Client: An exposed tryptophan, just ahead of a cysteine and two prolines, marks this site on a thioredoxin domain-containing protein from Rubricoccaceae.

Target: MRARTWGHRLLWVGLLAVVVWRYLPDYRLPDLGPAPPLAGTAISGEAVDLGAYVGQVVVLNVWATWCPPCVVETPGFVDLANSFEGDVQFVGLAAEDDEDAVRRFGARYEVPYPLVMVGALDGPAPEGRVLPTTYVIDRAGRVRMRHEGLLLEPALRPVLKRLARE

Starting minibinder: QEYSSFFEGATREDNKRYGPQLLDLLDAADISYLDYRFQFERDGDRATVYAVPKDGSGDVVRFDLSQ

How do they meet?

Consultant: All structures and outcomes here are computed, not measured. Binder helix residues N15, K16 and P20 surround that tryptophan, target W66, while binder R12 and K16 form salt bridges with target E96. Binder F6, L23 and Y33 cover the target's nonpolar stretch from W66 to V72.

Client: I'll give edits on the binder and their contact partners on the target. In Y3V+N15M+Y33F, Y3 starts without a steady partner, N15 touches W66, and Y33 covers P68, P69 and V72. What is the binding consequence?

Consultant: Predicted binding is essentially unaltered, so the start remains the running best. The pose shifts, but M15 and F33 keep the same partners, suggesting that the amide and hydroxyl are dispensable.

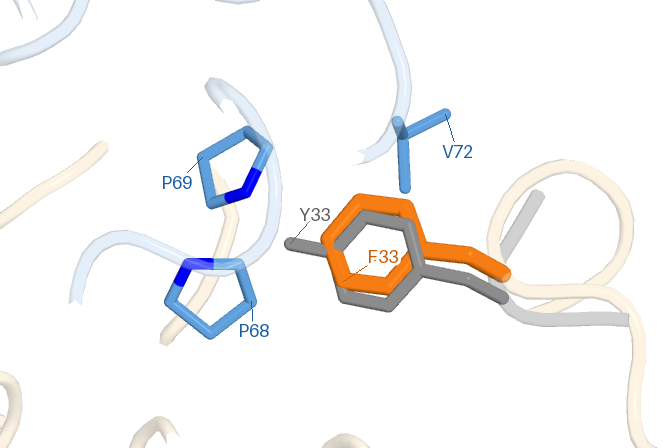
Y33F beside target P68, P69 and V72, with the old side chain gray, the new one orange and the target blue. Here and below, any dashes link polar atoms that lie close in one sampled model; the text counts only contacts that most of the models share.

Client: What does F6I+P20F+L23M do to the complex? Loop residue F6 spans W66 through P69, P20 meets W66, and L23 meets P68 and V71.

Consultant: It is predicted to weaken it. No reliable pose emerges, though losing a flat ring against the prolines may contribute.

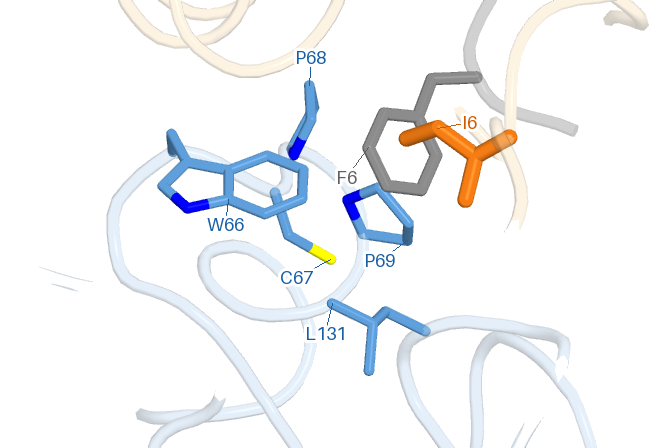
F6I beside target W66, C67, P68 and P69.

Client: Is Q1E+N15K+G19Q stronger, weaker or unchanged? Q1 has no regular partner, N15 rests on W66, and helical G19 grazes W66 and P68.

Consultant: A weaker predicted binder, with uncertain placement. Added charge or bulk may fit poorly beside W66.

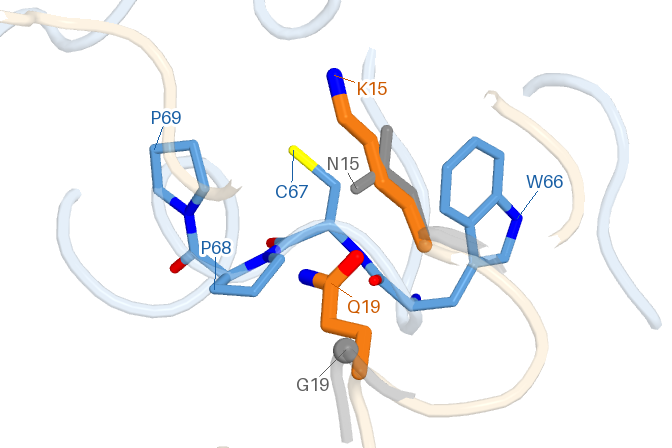
G19Q and N15K overlaid on the earlier pose, near target W66 and P68.

Client: Q1K+F6L+L23I changes the free Q1 and two residues covering P68. How does binding respond?

Consultant: Predicted binding is reduced, and the pose is unresolved. L6 and I23 are still hydrophobic, so shape may matter as well.

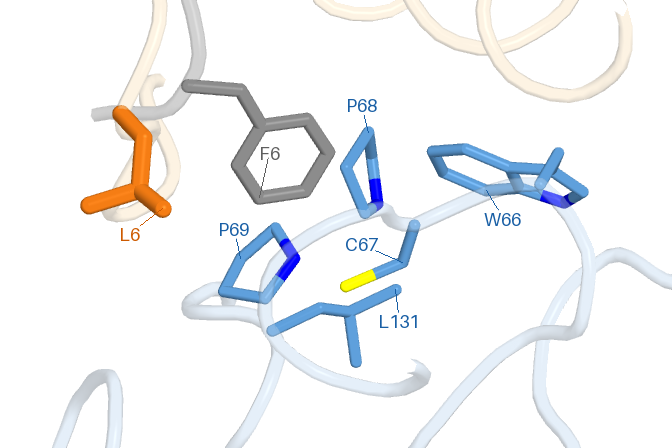
F6L beside target W66, C67, P68 and P69.

Client: What about Y3V+F38Y? Neither loop residue Y3 nor strand residue F38 steadily touches the target.

Consultant: It strengthens the modelled complex and becomes the running best. V3 only brushes R129 and Y38 has no lasting contact, so the contacts don't explain the gain.

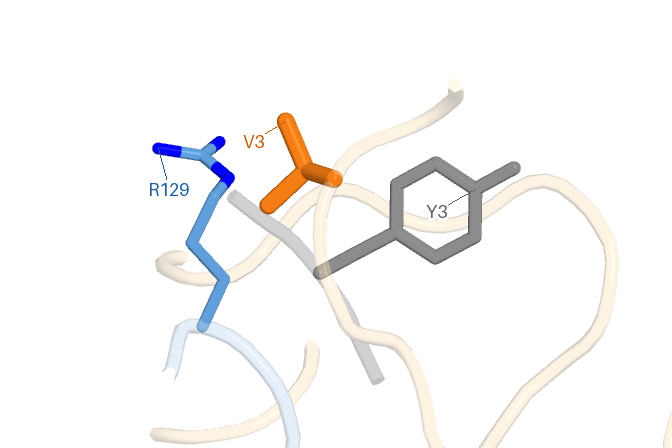
Y3V near target R129.

Client: Where does S4G+F6A+Y33R fall? S4 skims R129 and V130, while both rings lie against P68 and P69.

Consultant: A far weaker binder in the prediction, with no dependable pose. Removing both rings probably strips away much of the prolines' nonpolar cover.

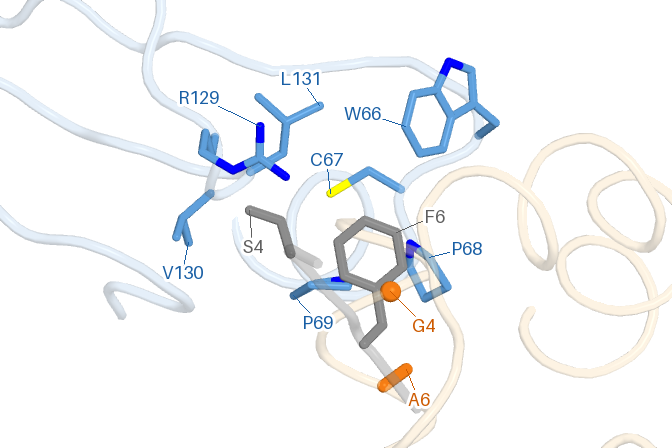
F6A and S4G overlaid on the earlier pose, near target P68, P69, R129 and V130.

Client: In E2D+N15M+Y18F+Y33F, E2 and Y18 lack steady partners, N15 now grazes W66, and Y33 covers P68, P69 and V72. What happens to binding?

Consultant: Predicted binding is greatly enhanced, making this the running best. D2 meets V130 and hydrogen-bonds to the L131 backbone, M15 lies against W66 and P68, F18 stays free, and F33 keeps its partners. The pose shifts, bringing binder V3 onto W66, C67 and P69 as binder F6 partly withdraws. N15M and Y33F also appear in the earlier neutral design, so the new backbone bond is a plausible contributor, but no edit is isolated.

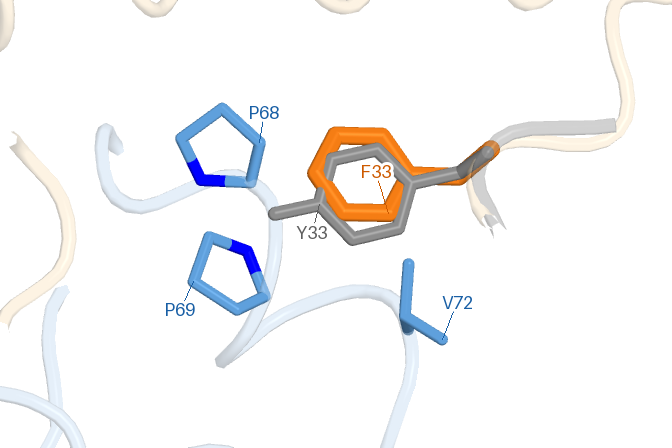
Y33F beside target P68, P69 and V72.

Client: What does S4L+R17A+L23W do to the complex? Only L23 has steady partners: W66, P68 and V71.

Consultant: It is predicted to strengthen it, and all three edits carry forward. W23 covers P68, V71 and V72 and hydrogen-bonds to Y109, while L4 and A17 stay free. An indole offers both a broad face and an NH donor, which may explain the gain, though the other edits could contribute.

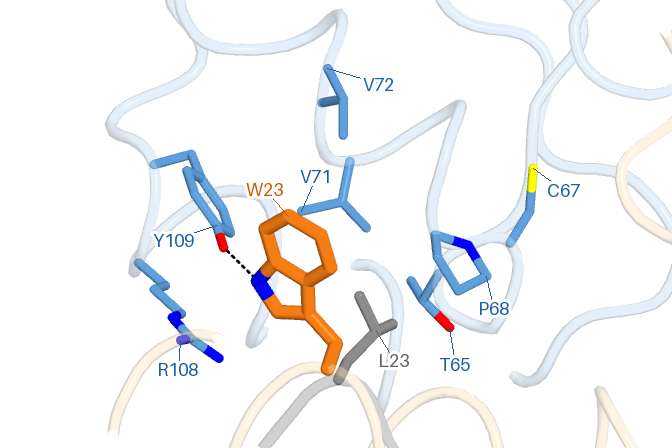
L23W among target P68, V71, V72 and Y109.

Client: How would you class D2E+W23F+F33Y? D2 bonds to the L131 backbone, W23 bonds to Y109, and F33 covers both prolines and V72.

Consultant: A much weaker predicted binder. E2 and F23 lack those bonds, F23 settles toward W66 and C67, and Y33 leaves the prolines for V71 and V72. Binder V3 also loses its backbone bond to L131. Even conservative swaps seem to upset the geometry.

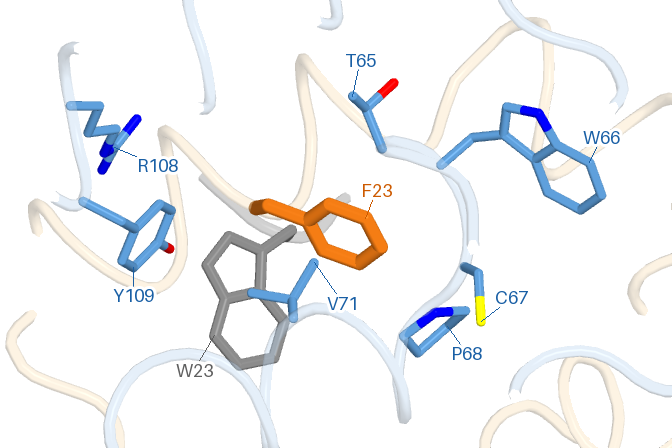
W23F among target W66, P68, V71 and Y109.

Client: And F7Y+P20L+D24P+D27F? F7 touches P68, P20 touches W66, and both aspartates form salt bridges with R108.

Consultant: Computed binding is sharply reduced, with no trustworthy pose. Both acidic partners of R108 are gone, and the new proline may distort the binder's helix.

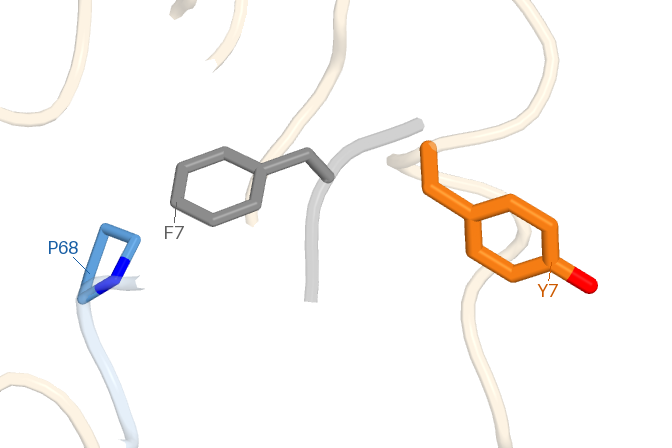
F7Y overlaid on the earlier pose, beside target P68.

Client: In M15R+A17R+G19A+W23E, M15 and W23 flank P68, G19 brushes W66, and A17 is free. How does the complex fare?

Consultant: It is expected to weaken greatly, and its arrangement is unclear. Placing charges against this nonpolar patch is probably costly.

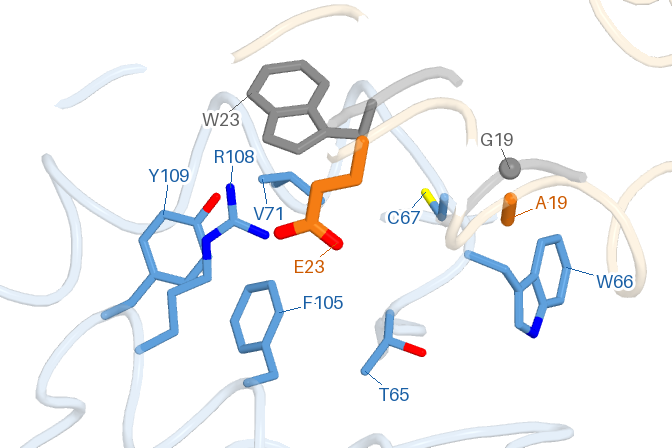
W23E and G19A overlaid on the earlier pose, near target W66, V71 and Y109.

Client: Is V3L+M15K+P20V stronger, weaker or unchanged? V3 touches C67 and P69 and pairs with the L131 backbone, while M15 and P20 border W66.

Consultant: Far weaker by prediction, without a settled pose. Leucine may crowd the backbone pairing, and lysine brings charge to a largely nonpolar spot.

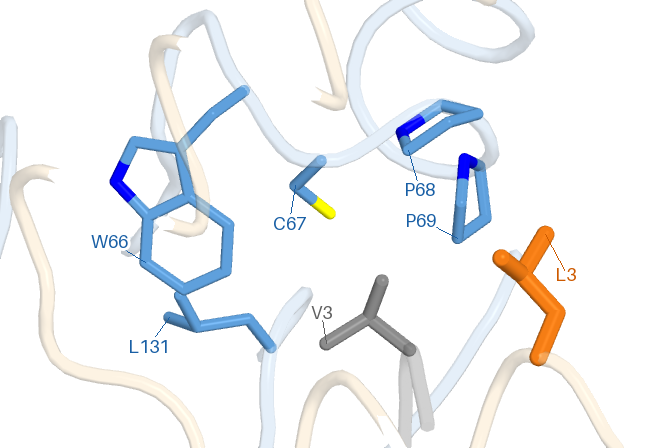
V3L overlaid on the earlier pose, near target C67, P69 and L131.

Client: What follows from Q1L+D2N+M15P+F33K? Q1 skims L131 and E148 through L150, D2 bonds to L131, and M15 and F33 both meet P68.

Consultant: Greatly reduced predicted binding, with no clear placement. Proline could disrupt the helix, and lysine is probably a poor substitute for a ring over the target's prolines.

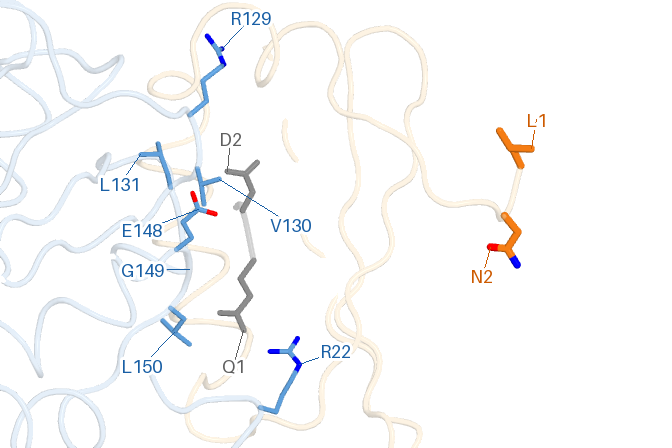
Q1L and D2N overlaid on the earlier pose, near target V130, L131 and L150.

Client: What does W23E+L34I+S66N do? W23 spans P68, V71, V72 and Y109, L34 touches L150, and binder S66 has no steady partner.

Consultant: It weakens the modelled complex. E23 keeps P68 and V71 and bonds to the C67 backbone, but loses V72 and Y109. I34 only grazes L150 and L152, and binder D27 loses its bridge to R108. The new bond apparently cannot repay those losses.

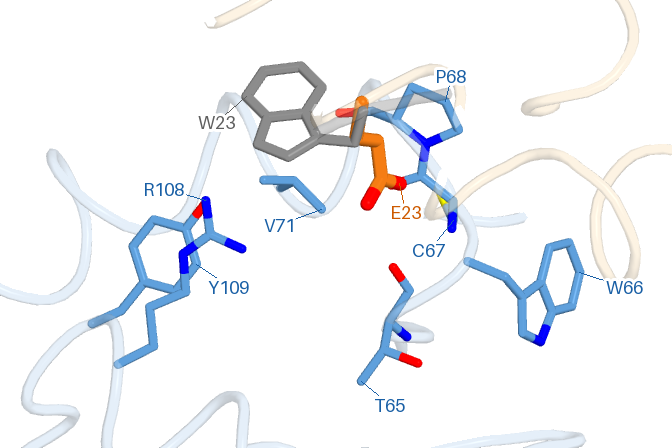
W23E among target C67, P68, V71 and Y109.

Client: Where does M15L+K16Q+D24N belong? M15 meets W66 and P68, K16 lies on W66 and pairs with E96, and D24 pairs with R108.

Consultant: No appreciable predicted change, so the running best stands. L15 and Q16 still cover W66, Q16 hydrogen-bonds to E96, and N24 loses contact. Those two salt bridges seem dispensable in this combination.

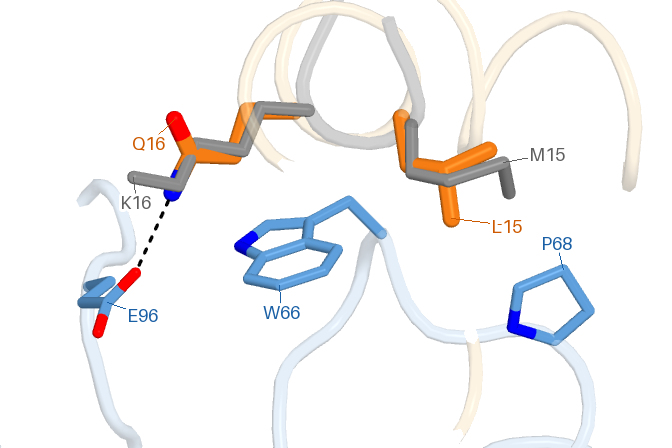
K16Q and M15L beside target W66, P68 and E96.

Client: D2M+K16M+W23Y replaces partners of L131, E96 and Y109, respectively. What is the binding consequence?

Consultant: Predicted binding falls steeply, leaving the pose uncertain. Methionine cannot reproduce aspartate's hydrogen bonding, and tyrosine may not fit as the indole does.

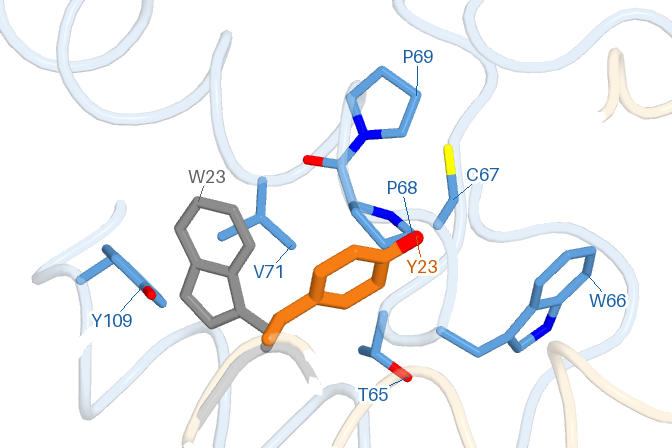
W23Y overlaid on the earlier pose, near target P68, V71 and Y109.

Client: How does D2P+W23K affect the complex? D2 holds V130 and L131, while W23 covers P68, V71 and V72.

Consultant: It is predicted to weaken it severely, with no reliable geometry. Losing a hydrogen-bonding carboxylate and a broad ring together probably loosens two separate anchors.

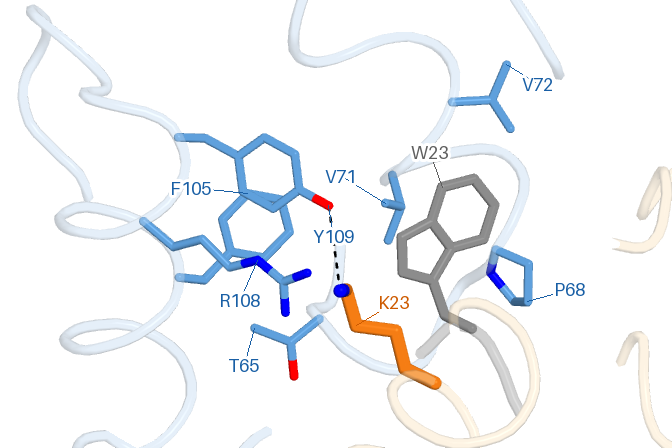
W23K among target P68, V71, V72 and Y109.

Client: How would you sort Q1L+D2E+M15G+W23S? Q1 brushes L131, D2 bonds to it, and M15 and W23 sit around P68.

Consultant: A far weaker predicted binder that cannot be placed with confidence. Glycine and serine likely leave too little side chain to cover the patch.

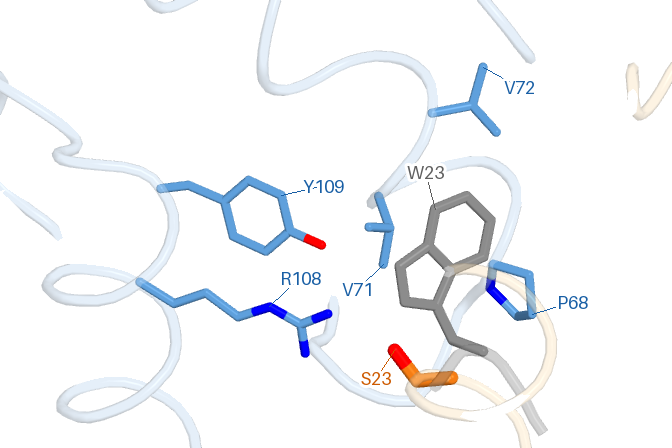
W23S overlaid on the earlier pose, near target P68, V71 and V72.

Client: And F7D+R12Y? F7 touches P68. R12 lies on W66, pairs with E96 and bonds to the R129 backbone, close to that residue's positive charge.

Consultant: Expected binding is greatly reduced, and the pose is unresolved. Any relief of repulsion seems outweighed by losing arginine's bonds, putting an acid beside P68, or both.

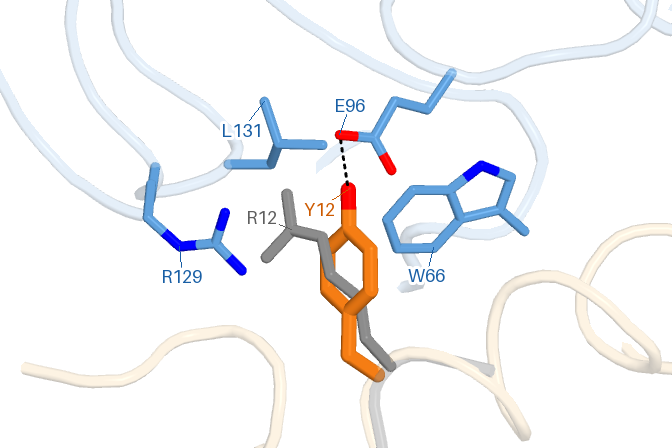
R12Y among target W66, E96 and R129.

Client: Which design is best overall?

Consultant: The one carrying Y3V+F38Y, E2D+N15M+Y18F+Y33F and S4L+R17A+L23W. It has a confidently modelled interface and is predicted to bind far better than the start.

Its sequence: QDVLSFFEGATREDMKAFGPQLWDLLDAADISFLDYRYQFERDGDRATVYAVPKDGSGDVVRFDLSQ

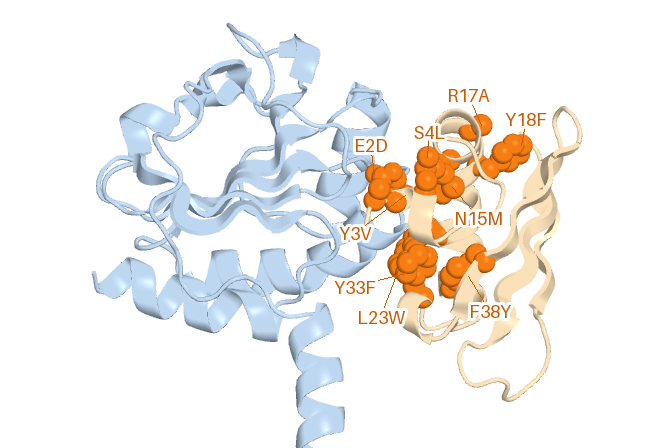
The final complex, with the target pale blue, the binder pale orange and side chains that differ from the start as orange spheres.

Client: What does this target want from a binder?

Consultant: The predictions favor close nonpolar cover of target W66 through V72. On the binder, that means tryptophan at 23, also reaching target Y109, phenylalanines at 6, 7 and 33 over the prolines, and methionine or perhaps leucine at 15, joining P20 against target W66. They also favor a short aspartate at 2 and a compact valine at 3, both bonding to the target's L131 backbone, with leucine at 34 against target L150.

Around that core, binder R12 and K16 pair with target E96, and binder D24 and D27 with target R108, although 16 and 24 appear to tolerate neutral amides. Because the edits come in groups, these individual preferences are inferences. The predictions disfavor charged or tiny residues at 15 and 23, charges replacing the rings over the prolines, new prolines in the helix, and even similar-looking substitutes for binder D2 and W23.